An asparagine in a loop of the target, flanked in the folded structure by a phenylalanine and a threonine, lay where helices 3 and 4 of a 93-residue minibinder both met its surface. The target was a helix-turn-helix domain-containing protein from Actinomycetes, possibly a single domain of it. All structures and changes in binding described here came from computation, not experiment.

Target sequence: MNRLTAQEQRVAQLAAEQLTNREIGVQLRISHRTVGHHLGNVFAKLGINTRTELSHLHAGCELS

Starting binder: MSRMYDRIVRRLTEEFGIPRSDAEAIASAAMRRIERRSGSSSISRRVATDALSEVINEFARRGASSAESAANIRGAFGYVDDIIYDILDELAR

Predicted complex (target, then binder):
């Protein structure tokens, strides 16, 4: 069960589009350190290991 | 000692408080994956980021020297992109 907060969802979407943490921070007007914190939670909540896996999930290809 | 290996170790210890022995094990495992996956090709940001992310996740689940180390390793997980980005940028200068 995925319980991403609204900010975590925004970070996840942009990371799936291959933006760097610094670029995501610029778009969301938060520090890149804050982006990293959110992304770590995203990876933990989704049970994935890489940004590549995130891109596959964001494209609507869910395996479970 | 490779420059990427050394910079990974330094960032994990200094920025995330990961014990040096765990940071070295993580960096070593990441470099082996990068080398296997790159072969004779140059190292891409995507390959290096994925490799380090996989190793950090493994050590956060098991392999860390303590639960405290595992928690610190987990804290680094979202920052792998920054770590690799900065290292590759520094090496390209």
């Amino acid at each position: 069960m995925n319980r991403l907060t609204a900010q975590e969802q925004r970070v996840a979407q942009l990371a799936a589009e291959q933006l760097t943490n610094r670029e995501i921070g610029v778009q969301l007007r938060i520090s890149h350190r804050t982006v990293g914190h959110h992304l770590g939670n995203v990876f933990a909540k989704l049970g994935i290991n890489t940004r590549t896996e995130l891109s596959h999930l964001h494209a609507g290809c869910e395996l479970s | 000692m490779s420059r990427m290996y050394d910079r990974i170790v330094r960032r994990l210890t200094e920025e995330f408080g990961i014990p040096r022995s765990d940071a070295e094990a993580i960096a070593s495992a990441a470099m082996r994956r990068i080398e296997r996956r790159s072969g004779s090709s140059s190292i891409s940001r995507r390959v290096a980021t994925d490799a380090l992310s996989e190793v950090i996740n493994e050590f956060a689940r098991r392999g860390a020297s303590s639960a405290e180390s595992a928690a610190n390793i987990r804290g680094a997980f979202g920052y792998v992109d920054d770590i690799i980005y900065d290292i590759l940028d520094e090496l390209a200068r």

That asparagine, target N49, was contacted by binder N57, R61 and F77. Helix 3 also reached target T50 and T52, while helix 4 ran past target T20, N21, R22 and R33. Each step altered the best binder so far, termed the reference, and was compared with it.

Step 1 introduced D81Y in helix 4, where the aspartate had rested against target T20, N21 and R51 and hydrogen-bonded to the N21 backbone. Predicted affinity decreased. The variant could not be placed reliably on the target, so loss of the hydrogen bond was only a possible cause.

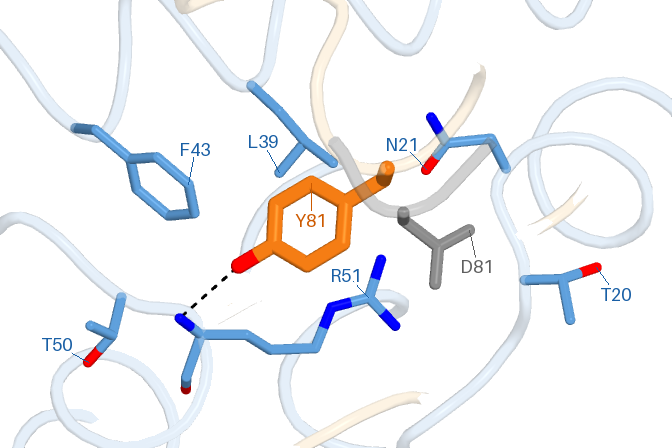
Binder D81Y near target T20, N21 and R51, with the old side chain in gray, the new one in orange and target residues in blue. Only one of the repeated predictions is pictured each time, with dashes for its possible hydrogen bonds; the text goes by what most predictions agree on, which may be fewer bonds.

In step 2, F77W enlarged a helix 4 ring that lay against target F43 and N49. Predicted binding was essentially unchanged, and the starting design remained the reference. The tryptophan touched target F43 and A44, apparently trading one contact for another of similar value.

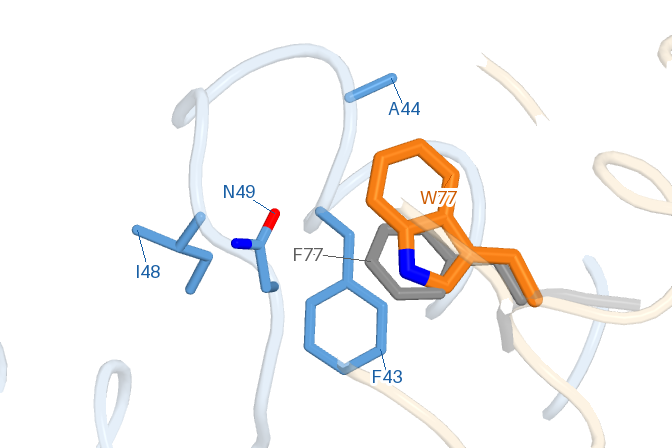
Binder F77W beside target F43, A44 and N49.

Step 3 combined F77W with Y79H and V80A, all in helix 4. F77 had touched target F43 and N49, and V80 had no stable target contact. Y79 had leaned on target R33 and G36 and hydrogen-bonded to the backbone of R33 and H37. The variant came out ahead in the prediction, and all three substitutions were carried forward. W77 now covered target F43, A44 and N49 and bonded to the N49 backbone, as an indole NH can and a phenyl ring cannot. H79 stayed against target R33 and G36 without the tyrosine's hydrogen bonds, and binder N57 lost its packing against target N49. Because F77W alone had been neutral, the gain presumably required one or both of its partners, perhaps to let the indole settle.

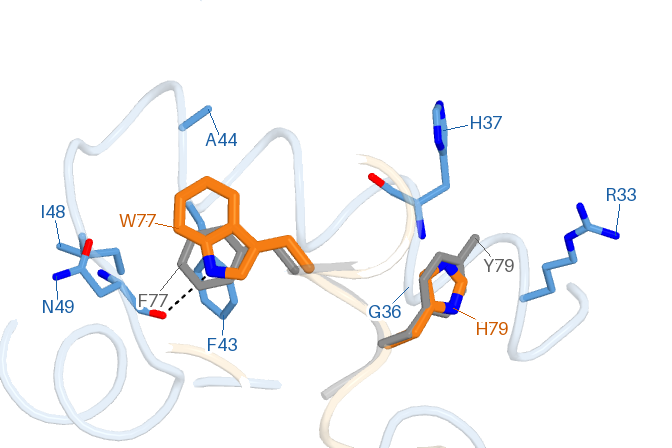
Binder Y79H and F77W with target R33, G36, F43, A44 and N49.

Step 4 made R45F and R46H in helix 3, where R45 had only grazed target Q18 and T20, and R46 target T52. The pair was predicted to be harmless but offered no gain and was not kept. F45 rested on target T20 and H46 brushed target Q18, suggesting that these peripheral contacts counted for little.

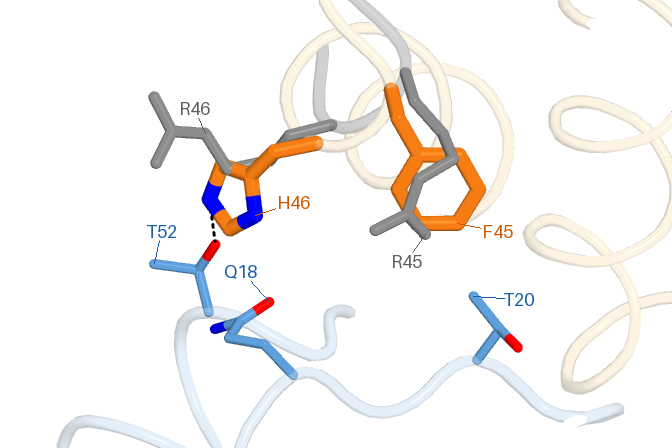
Binder R45F and R46H near target Q18, T20 and T52.

In step 5, helix 3 received R45K, D50E and E54K. R45 had skimmed target Q18 and T20, both acids had lain against target T50, and D50 had hydrogen-bonded to target T52. Predicted binding was reduced. K45 made no lasting contact, E50 kept the T52 bond but left T50, and K54 stayed on T50, while binder Y85 lost target R22. The longer acid may have fitted less well, or the charge reversal may have been unfavorable near target R51; these effects were not separated.

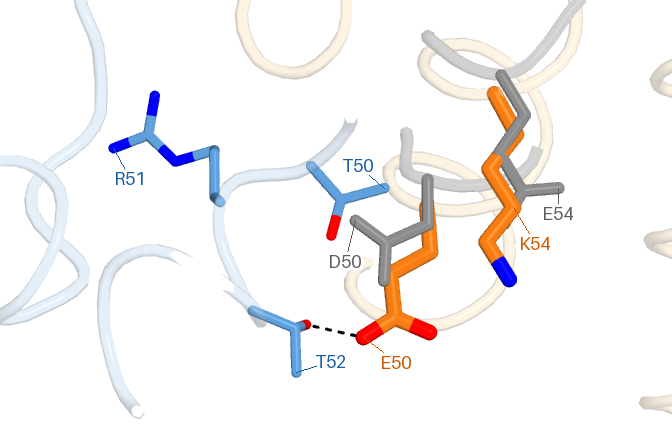
Binder D50E and E54K facing target T50, R51 and T52.

Step 6 applied D81Y to the reference from step 3, in which D81 formed a salt bridge with target R51 besides its contacts with target T20 and N21. The substitution was expected to reduce affinity. Y81 lay against T20 and R51 without the salt bridge or the N21 backbone bond, and binder Y85 parted from target R22. Ring packing probably did not repay the lost polar interactions.

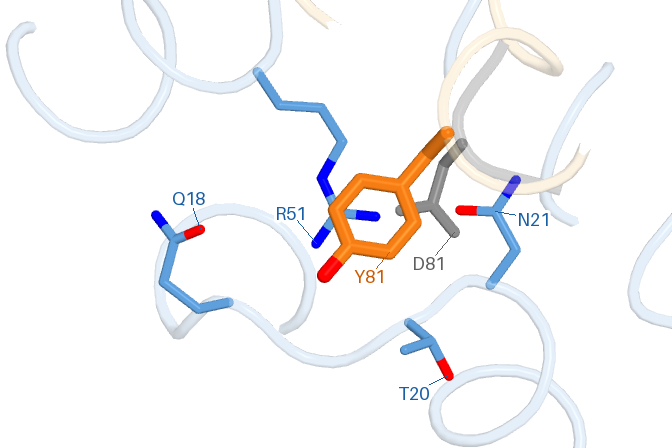
Binder D81Y among target Q18, T20, N21 and R51.

Step 7 paired E54V with D82N. Binder E54 had touched target T50, and D82 in helix 4 had both packed against and hydrogen-bonded to target N21 and H32. Predicted affinity decreased sharply, and no dependable binding arrangement emerged. Removing two negative charges opposite an arginine-rich surface was a plausible cause, although neither substitution was tested alone.

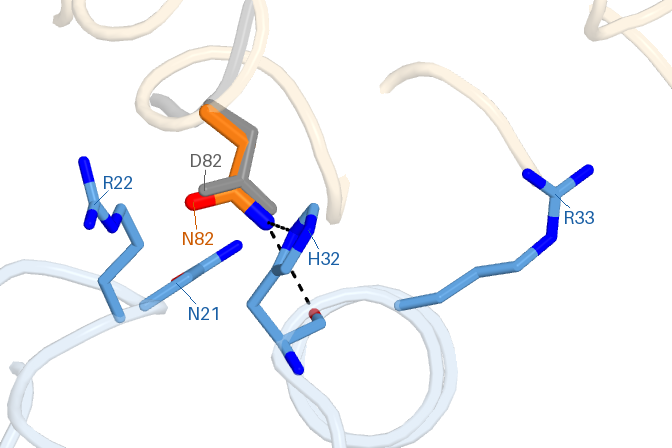
Binder D82N with target N21, R22, H32 and R33.

In step 8, S53L replaced a helix 3 serine that hydrogen-bonded to the backbone of target N49. This variant came out behind in the prediction. The leucine reached target F43, N49 and T50, but the serine's bond was gone, binder W77 lost its own bond to N49, and binder D50 disengaged from target T50 and T52. The bulkier side chain seemed to push neighboring polar contacts apart.

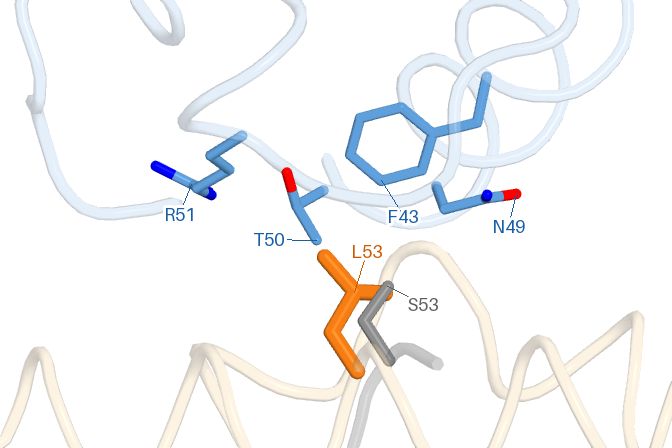
Binder S53L beside target F43, N49 and T50.

Step 9 made N57I one turn further along helix 3, where the asparagine had hydrogen-bonded to target N49. Predicted affinity increased, and the variant became the reference. I57 packed against N49 instead. An exposed hydrogen bond between amides competes with water, so nonpolar cover may have been worth more; isoleucine also generally suits a helix better than asparagine.

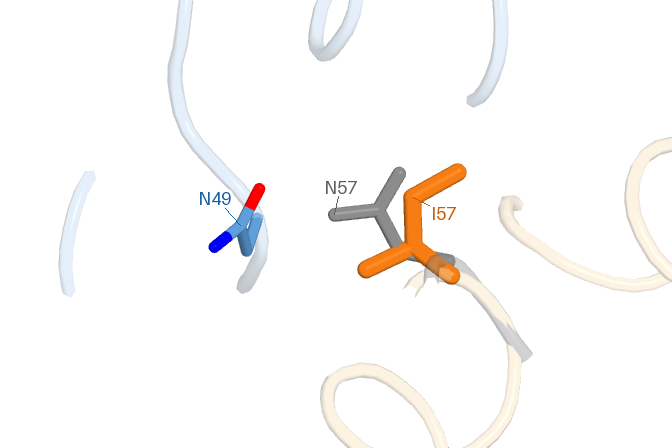
Binder N57I next to target N49.

Step 10 joined D50L to W77D. Binder D50 had engaged target T50 and T52, and W77 had spanned target F43, A44 and N49, bonding to the backbone of the last. The pair was predicted to be very harmful, and the binder's position became uncertain. Leucine cannot hydrogen-bond through its side chain, and aspartate is a poor partner for a nonpolar patch, so either could have been responsible.

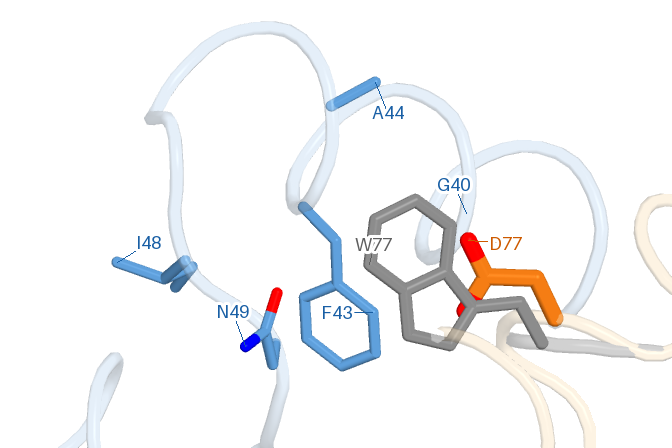
Binder W77D, overlaid on the earlier design's pose, with target G40, F43, A44 and N49.

Step 11 comprised R45Y and R46Y in helix 3 and R74A in helix 4. R46 had by then come to rest on target Q18 and hydrogen-bond to target T52, whereas R45 only brushed target Q18 and T20, and R74 target A44. Predicted binding was greatly reduced. Y46 retained Q18 but not the T52 bond, Y45 grazed T20, and A74 had no stable contact. These modest changes did not readily explain so large a loss.

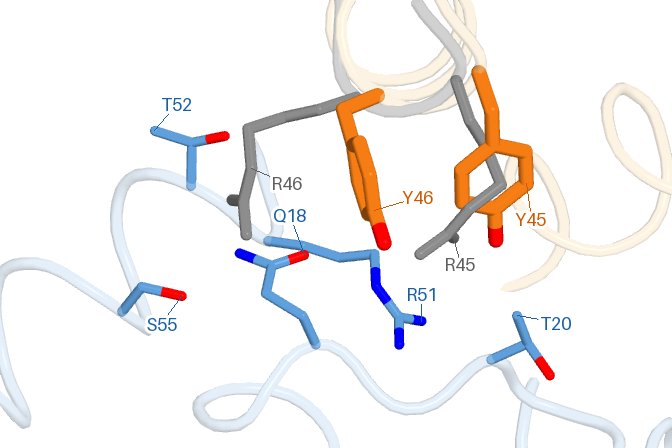
Binder R45Y and R46Y near target Q18, T20 and T52.

In step 12, S53N and D86W altered the serine bonded to the target N49 backbone and the helix 4 aspartate that formed a salt bridge with target R22. The variant came out far behind in the prediction, with no trustworthy model of its contacts. Crowding at binder position 53, loss of the salt bridge, or both may have contributed.

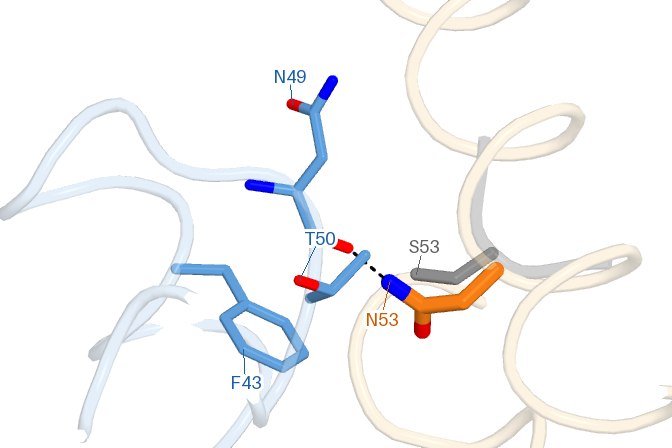
Binder S53N with target F43, N49 and T50.

Step 13 placed D81Y in the reference carrying I57, where D81 touched target T20, N21 and R51 and bonded to the N21 backbone. The substitution was predicted to be harmful. Y81 contacted only R51. Binder S53 and W77 gained packing against target T50 and G40, respectively, but binder D82 lost target H32 and moved its bond from the side chain of target N21 to the backbone. The disturbed polar network likely outweighed the added packing.

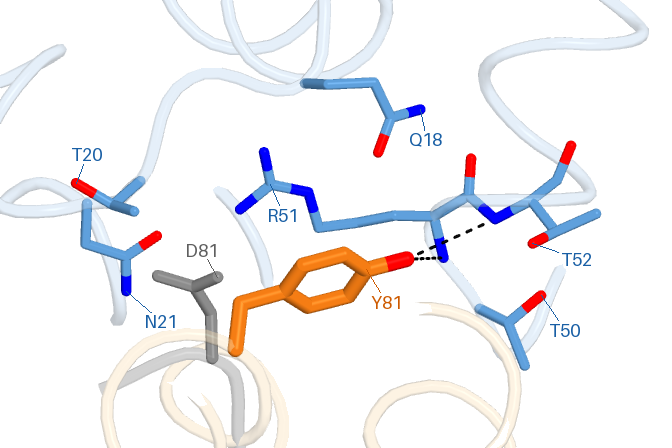
Binder D81Y with target T20, N21, T50 and R51.

Step 14 introduced A67P at a helix 4 position with no persistent target contact. Predicted affinity stayed about level, and the reference was retained. The proline also lay clear of the target and was perhaps tolerated because it sat early in the helix, where its missing backbone NH matters least.

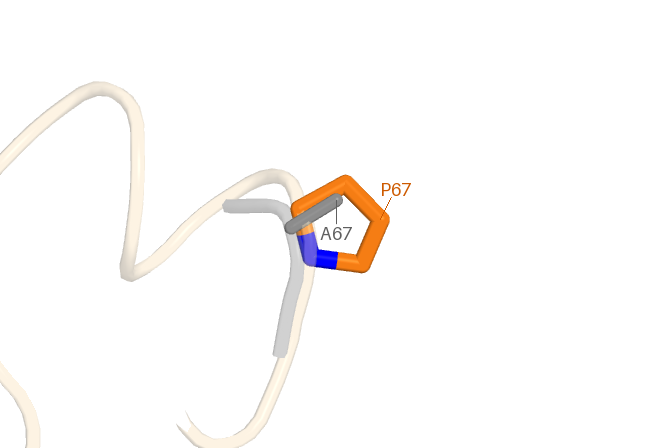
Binder A67P, with no target residue near enough to be drawn.

In step 15, S53L was made alongside I57, replacing the serine that still bonded to the target N49 backbone. A large decrease in predicted affinity followed. L53 again met target F43, N49 and T50, while binder W77 lost N49 altogether and binder D50 lost T50. A new hydrogen bond from binder R46 to target Q18 evidently did not compensate, consistent with there being little room at position 53.

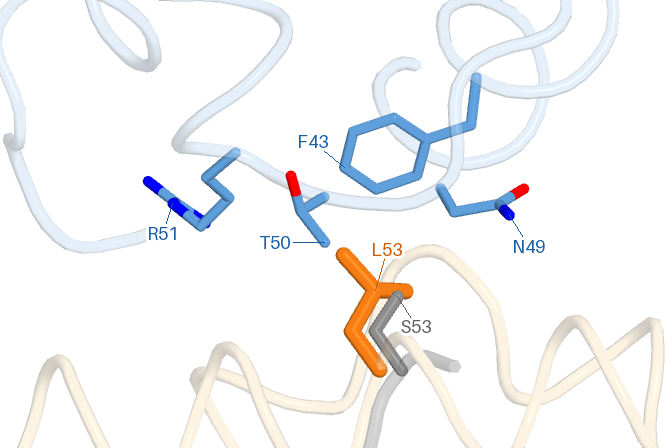
Binder S53L among target F43, N49, T50 and R51.

Step 16 combined T49S in helix 3 with D81Y. Binder T49 had made only glancing contact with target R51, and D81 had packed against target T20, N21 and R51 while bonding to the N21 backbone. The pair was expected to enhance affinity greatly and was kept. S49 had no stable target contact, and Y81 lay against both T20 and R51. Binder S53 and W77 gained target T50 and G40, and binder D82 gave up target H32 and its bond to the N21 side chain while picking up T20. Since D81Y alone had lowered predicted affinity from the same reference in step 13, T49S accounted for the reversal, possibly because removing a methyl group made room for the ring near R51. T49S was not tested by itself.

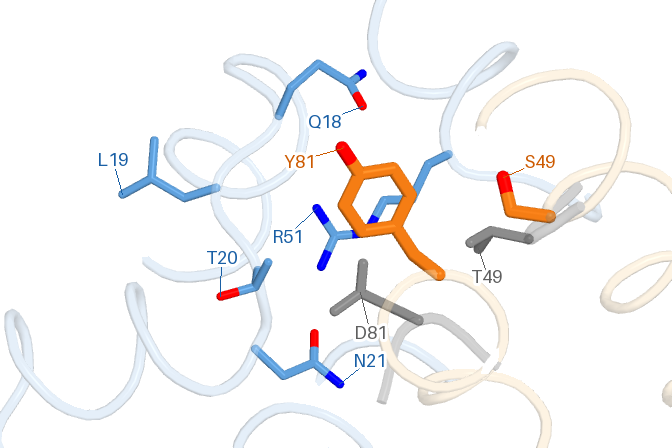
Binder T49S and D81Y with target Q18, T20, N21 and R51.

The best design overall was that of step 16, which carried T49S, N57I, F77W, Y79H, V80A and D81Y. It came out far ahead of the start in the prediction, with a confidently modelled interface.

Final binder: MSRMYDRIVRRLTEEFGIPRSDAEAIASAAMRRIERRSGSSSISRRVASDALSEVIIEFARRGASSAESAANIRGAWGHAYDIIYDILDELAR

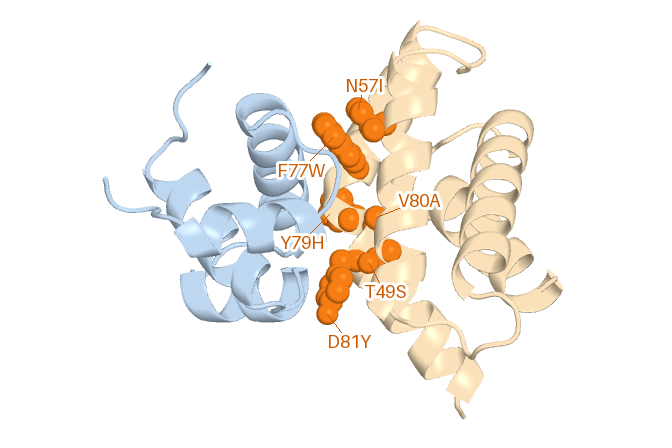
The whole final complex, with the target in pale blue, the binder in pale orange and side chains that differ from the start as orange spheres.

Taken together, the predictions favored a binder that surrounded target N49 with a small hydrogen-bonding serine at 53, a nonpolar isoleucine at 57 and an aromatic ring at 77, where tryptophan also covered target G40, F43 and A44. They favored keeping acids opposite the target's threonines and arginines: binder D50 at T50 and T52, E54 at T50, D82 at R51 and the backbone of N21 and R22, and D86 at R22, although these four were only changed in combinations. At binder position 81, tyrosine against target T20 and R51 was preferred only with serine at 49; with threonine there, aspartate did better. The predictions argued against enlarging position 53, and against combinations that removed the interface acids, put a charge at 77 or stripped the arginines from 45, 46 and 74 together.